# A nanobody against a Virgibacillus nuclear transport factor 2 family protein

A tyrosine stands between a proline and a second tyrosine in a helical stretch of this target, a nuclear transport factor 2 family protein from Virgibacillus. Such a side chain can offer a partner both a flat aromatic face and a hydroxyl for hydrogen bonding.

Target sequence: MNRKQAYDFLTEVYQEILVAMRIEKIPYYFSKNYIQTTDGVSSNITEFTNHISALNEVVNSISISPFYDFLFDEKKQTVTLRYTVAVDKIDGNTGEIEVIAIFELSDNLILRCNEQSCPLNQDEELKQLAKINY

Starting nanobody: QVQLVESGGGVVQAGGSLRLSCAASGSISNAFILAWYRQAPGNVRRLVAAIYPRFGFANYEDSVRGRFTISRDNAENTVSLQMNSLKPEDTAIYYCNVDFGGGSRRGSYDSWGQGTQVTVSS

The two are predicted to dock like this:
Amino acid sequence: MNRKQAYDFLTEVYQEILVAMRIEKIPYYFSKNYIQTTDGVSSNITEFTNHISALNEVVNSISISPFYDFLFDEKKQTVTLRYTVAVDKIDGNTGEIEVIAIFELSDNLILRCNEQSCPLNQDEELKQLAKINY
Amino acid sequence: QVQLVESGGGVVQAGGSLRLSCAASGSISNAFILAWYRQAPGNVRRLVAAIYPRFGFANYEDSVRGRFTISRDNAENTVSLQMNSLKPEDTAIYYCNVDFGGGSRRGSYDSWGQGTQVTVSS
Repeated sequence: MNRKQAYDFLTEVYQEILVAMRIEKIPYYFSKNYIQTTDGVSSNITEFTNHISALNEVVNSISISPFYDFLFDEKKQTVTLRYTVAVDKIDGNTGEIEVIAIFELSDNLILRCNEQSCPLNQDEELKQLAKINY
Repeated sequence: QVQLVESGGGVVQAGGSLRLSCAASGSISNAFILAWYRQAPGNVRRLVAAIYPRFGFANYEDSVRGRFTISRDNAENTVSLQMNSLKPEDTAIYYCNVDFGGGSRRGSYDSWGQGTQVTVSS
């Protein structure tokens, strides 16, 4: 892929797989040998698919920001990107998470992802503890 | 949502060839994915081949790679599957699919055809 193709491809992947949770489309975008590492925990393609299915049971919606740091090495077919995830849970709770991710592409599929996440509502938990005293 | 009509199915001997065609009632130029699926009796629908119009590449199930070729014609609003070196395990109902994206978790904007039977005899 070139840089424009990689950006549009990953945008489509996030829209279809994470936001819409179209798990039947995972083979369109991910290698059968896919490994995802999130905060040091690795999952294969089967475990990844099961995780997306499990999200369907606990969230009303997920949305993502545009990628605001998108770096592409065309020779290595490797993407680094940052974005924010907004989650609306079935129980009415909401959360926001900043993600930095590295994707390795092979044969126009995602072969590997290594990502770190940072919940943006840490102060919200501390605020809830402070409210107990009121 | 477009209507899809598959054609070109039939009975063929092993080692033979068939060309499936899918005619769309409207434009497919904005589709995210144009695909062929197949379903053998008692099995789920499985992806056979896909074209990604925005990126200009194709992907294939491993068992058909090198034997099958997916193509499109934007002017005719058609998707085709050239199937060569057919094997008895290729026997299935073949479905055309057009995915326009933007679907919901339970609803989809993608369209399906009625299917066309392919039977490969040994």

All structures and outcomes here were predicted by computer, and none was measured. Each design was made from the best one so far, called the template, and compared with it. The nanobody is numbered sequentially, without an antibody scheme. All mutations were in its three binding loops, CDR1 to CDR3.

## The three binding loops

The first design combined A35S in CDR1, Y52S in CDR2 and D99G in CDR3. The starting nanobody had no reliable placement on the target, so the old residues had no known partners. The design came out behind in the prediction. It also lacked a credible pose, leaving no contacts to explain the difference, and the starting sequence remained the template.

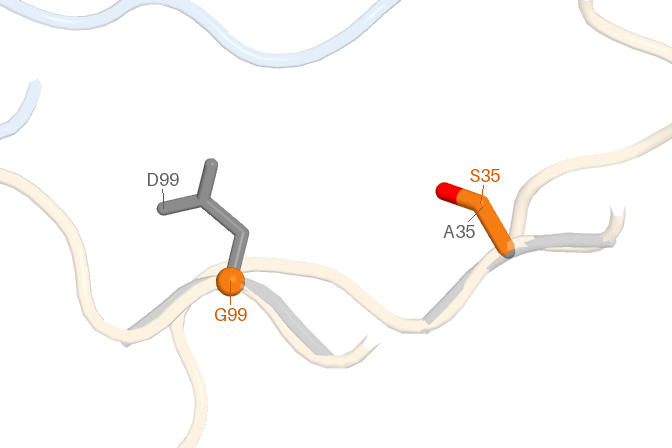
D99G and A35S, with the old binder laid onto the new pose, old side chains in gray and new ones in orange; target residues, blue in the close-ups, are too distant to be drawn here. The close-ups each come from a single predicted structure, whose polar contacts are dashed; the discussion ignores those that don't recur across predictions.

## CDR1 and the target's helices

F32K replaced a CDR1 phenylalanine, likewise without a known partner, with lysine. Predicted affinity rose sharply. The nanobody now took a definite pose in which its K32 formed a salt bridge with the target's E16. This part of the target is acidic, with E12 close by, so a flexible cation probably suited it better than a nonpolar ring. The design became the template.

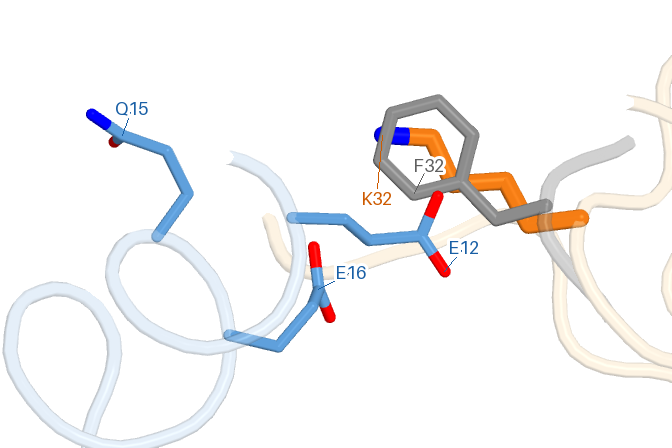
F32K beside the target's E12, Q15 and E16.

The next design joined K32F and I33F in CDR1 with F57Y in CDR2. In the template, K32 paired with the target's E16, I33 lay against its Y28 and Y29, and F57 rested on its M1, F9 and N108. The design scored far below the template and had no dependable pose. Undoing the lysine mutation may have been enough to cause this, although the two enlarged side chains could have contributed.

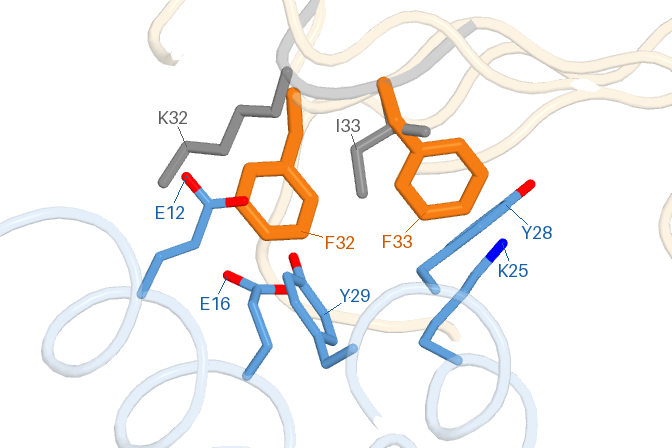
K32F and I33F, laid onto the earlier pose, near the target's E12, E16, K25, Y28 and Y29.

## CDR2 at the target's F9 and Y28

F57I, made alone, exchanged the ring that touched the target's M1, F9 and N108 for a branched aliphatic group. Predicted affinity fell steeply. The isoleucine reached the same residues, and the backbone of the binder's A58 gained a hydrogen bond to the target's N108. However, the binder's I33 lost the target's Y29, and its R54 lost its packing and salt bridge with the target's D8. These shifts suggested that the loops had settled differently, but they did not clearly account for so large a drop.

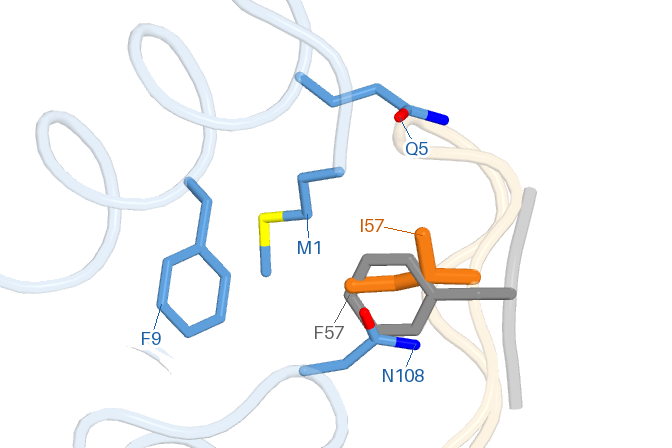
F57I among the target's M1, Q5, F9 and N108.

Y52V shortened a CDR2 tyrosine that leaned on the target's Y28 and hydrogen-bonded to its backbone. The design came out far behind in the prediction, with no reliable pose. Valine has neither the hydroxyl nor the ring, and it was probably too short to provide the broad contact that an aromatic side chain could make with Y28.

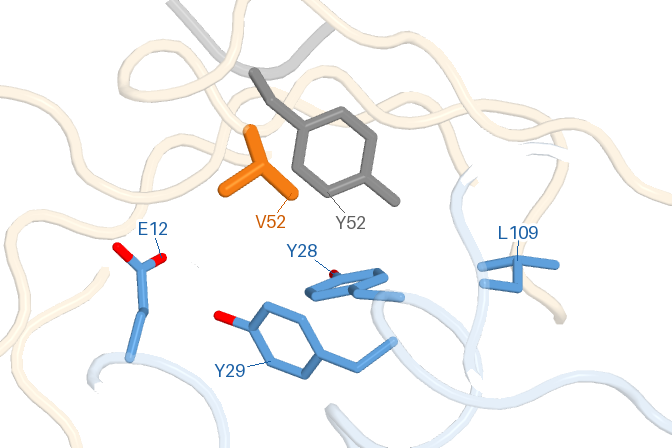
Y52V near the target's E12, Y28, Y29 and L109.

## CDR3 and the target's basic pair

D99S removed a CDR3 carboxylate that formed salt bridges with the target's R22 and K25 and lay along the K25 side chain. It also sat close to the like charge of the target's E16. The design scored well below the template, and the model could no longer place it with confidence. Attraction to the basic pair had apparently outweighed any repulsion from E16, and a short, neutral serine could not replace it.

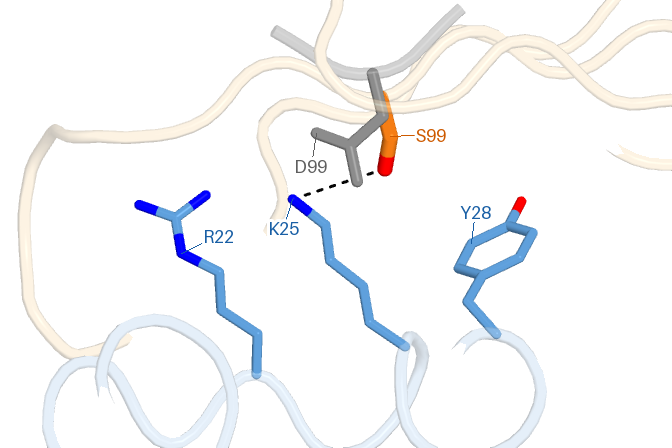
D99S near the target's R22, K25 and Y28.

D110H changed another CDR3 aspartate, which also touched the target's K25 and formed a salt bridge with it. Predicted affinity fell by a wide margin. The histidine made no lasting contact with the target, and a new hydrogen bond from the backbone of the binder's G102 to the target's R22 did not compensate. Histidine is mostly uncharged at neutral pH, so the lost ion pair was the likely cause.

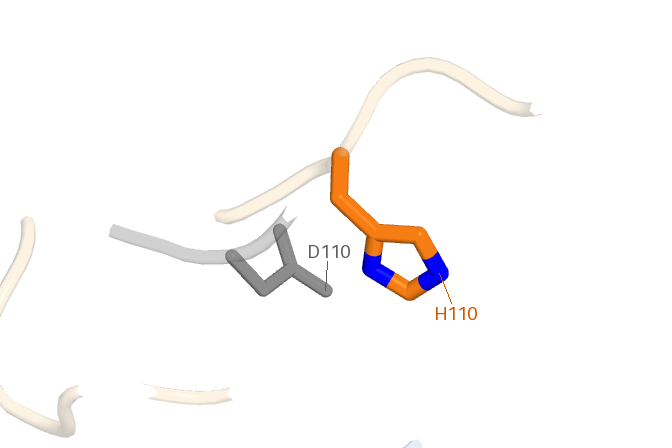
D110H, with the old binder laid onto the new pose and no target residue near enough to be drawn.

## Around the target's Y28 and the rim of the site

A50E, Y52F and R54K were introduced together in CDR2. In the template, A50 and Y52 both pressed against the target's Y28, Y52 also bonded to its backbone, and R54 made contact and a salt bridge with the target's D8. The design came out far behind in the prediction and lacked a trustworthy pose. Forcing a charged glutamate into alanine's place beside Y28 was a plausible cause, but the three effects could not be separated.

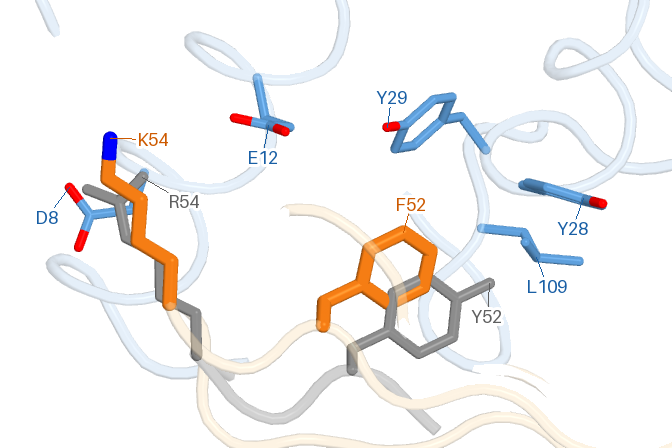
Y52F and R54K with the target's D8, E12, Y28, Y29 and L109.

Another design paired R54I in CDR2 with G101R and R105S in CDR3. R54 had been the partner of the target's D8, while G101 only grazed its E16 and R22. R105 had hydrogen-bonded to the backbone of the target's N56, V59 and N60 and to the N56 side chain, and had rested on V59 and N60. Predicted affinity dropped heavily, and no definite pose remained. Serine could hardly reproduce arginine's reach and its several hydrogen-bond donors, though either of the other mutations may have mattered as much.

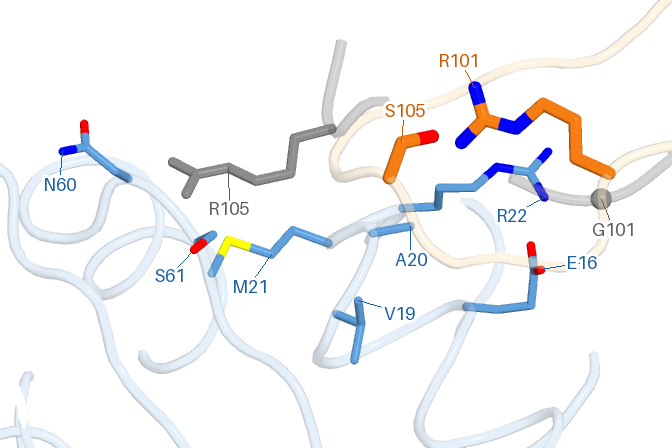
R105S and G101R, laid onto the earlier pose, with target residues including E16, A20, R22, N60 and S61.

N97F, at the base of CDR3, replaced an asparagine that hydrogen-bonded to the target's K25 and Y28. The design scored far below the template and could not be placed reliably. A phenyl ring cannot make those bonds, and it may also have been too large for the space.

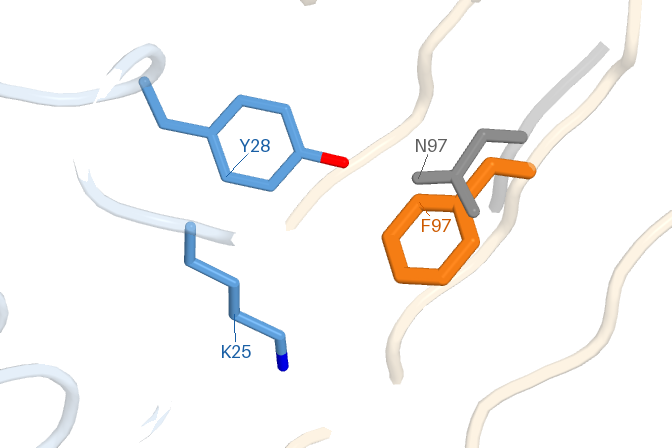
N97F beside the target's K25 and Y28.

G101F added a ring at the CDR3 glycine that had brushed the target's E16 and R22. Predicted affinity fell greatly, again without a credible pose. So faint a contact explained little. The loop may have needed glycine's backbone freedom, or there may have been little room for a side chain.

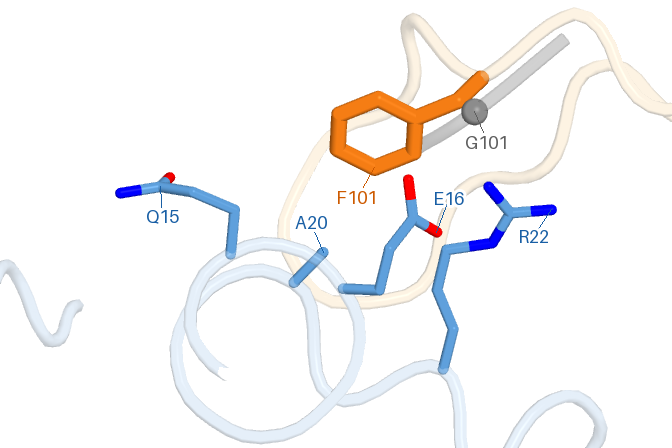
G101F near the target's Q15, E16, A20 and R22.

A35Y enlarged a CDR1 alanine whose methyl group touched the target's Y28. The design finished far behind in the prediction, with its pose uncertain. The small residue had probably left room for the target's ring, and a tyrosine on the binder would have competed for that space. The template was still the starting sequence with F32K alone.

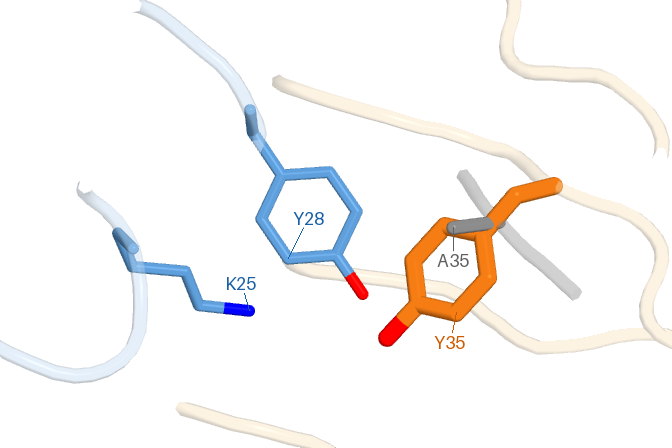
A35Y beside the target's K25 and Y28.

## CDR2 along the target's first helix

Y52F, F55I and F57I altered three aromatic residues of CDR2 at once. Y52 had contacted the target's Y28 and bonded to its backbone. F55 had covered the target's D8, F9 and E12, with a backbone hydrogen bond to Q5, and F57 had lain on M1, F9 and N108. The design came out ahead in the prediction and became the template.

The new F52 touched both Y28 and Y29 of the target, I55 lay against Q5, D8 and F9, and I57 added Q5 to the contacts at its position. The backbones of the binder's G56 and A58 hydrogen-bonded to the target's Q5 and N108, respectively, and the binder's N59 bonded to the backbone of Y28. The binder's R54 gave up D8, and its N97 lost the bond to Y28.

The smaller side chains may have let the loop lie closer, with N59 taking over the role of the lost hydroxyl. No single mutation could be credited. F57I had done poorly alone, also with loss of the D8 salt bridge, so its effect evidently depended on its neighbors.

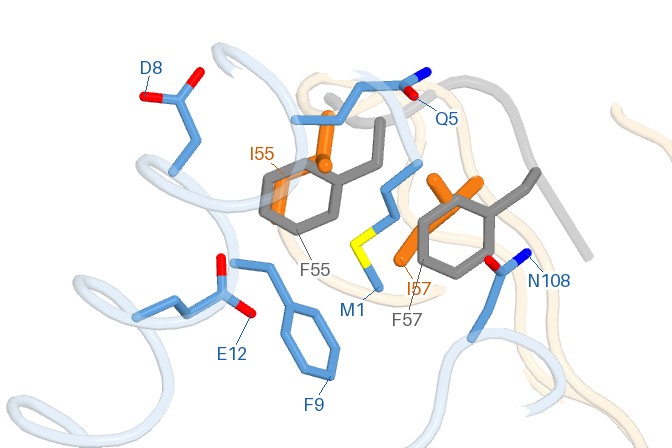
F55I and F57I against the target's M1, Q5, D8, F9, E12 and N108.

## CDR3 along the target's A20 to K25

D99M, G101Y and S104R were then made in CDR3. In the new template, D99 lay along the target's K25 and formed a salt bridge with it, still close to E16. G101 skimmed the target's E16, R22 and K25, and S104 its A20 and R22. The design scored far below the template. M99 touched K25 and Y28, and the binder's N97 regained its bond to Y28, but Y101 found no steady partner and R104 only brushed A20. The lost charge at 99 and the added bulk at 101 each echoed earlier single mutations, and either could have been responsible.

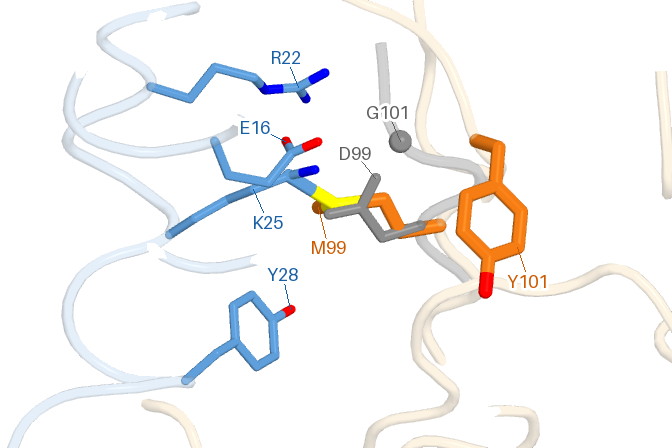
D99M and G101Y near the target's E16, R22, K25 and Y28.

S108R lengthened a CDR3 serine that hydrogen-bonded to the target's R22. Predicted affinity was essentially unchanged. The arginine lay against the target's E24 and formed a salt bridge with it, while the backbone of the binder's G102 bonded to R22. One polar contact seemed to have been traded for others of similar net worth, and the template was kept.

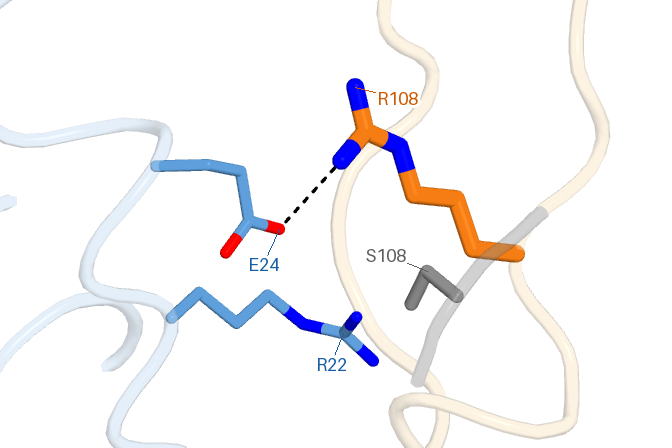
S108R with the target's R22 and E24.

## The interface as a whole

The best design carried F32K, Y52F, F55I and F57I. It had a confidently modelled interface and scored far above the starting nanobody.

Final nanobody: QVQLVESGGGVVQAGGSLRLSCAASGSISNAKILAWYRQAPGNVRRLVAAIFPRIGIANYEDSVRGRFTISRDNAENTVSLQMNSLKPEDTAIYYCNVDFGGGSRRGSYDSWGQGTQVTVSS

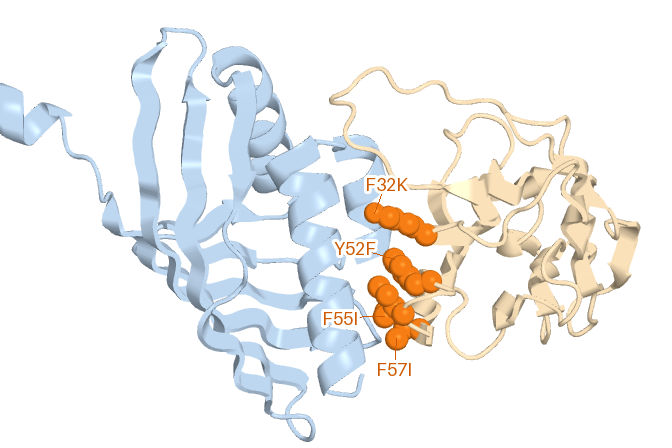
The final complex, with the target in pale blue, the binder in pale orange and the side chains that differ from the start as orange spheres.

The target's Y28 lay at the center of the site, surrounded by the binder's I33, A35, A50 and F52 and by its framework residues Y37 and L47. Here the predictions favored a small residue at 35 and an aromatic ring at 52, whose hydroxyl was dispensable in the final loop. Alanine at 50 also looked worth keeping. Along the target's first helix, they favored isoleucines at 55 and 57 in combination with F52, with the binder's G56, A58 and N59 supplying hydrogen bonds.

Around this core, the predictions favored complementary charge: lysine at binder position 32 for the target's E16, and aspartate at 99 for its K25. The binder's D110 and N97 were sensitive to mutation in the earlier template, though neither was among the final contacts. The binder's R105 bonded to the target's backbone at N56, V59 and N60, and the framework's D62 and R65 paired with the target's K32 and D107, but none of these was tested alone. Binder position 108 accepted either serine or arginine.

The predictions argued against bulky rings at binder positions 35, 97 and 101, against neutralizing the CDR3 aspartates at 99 and 110, and against making F57I without its accompanying CDR2 mutations.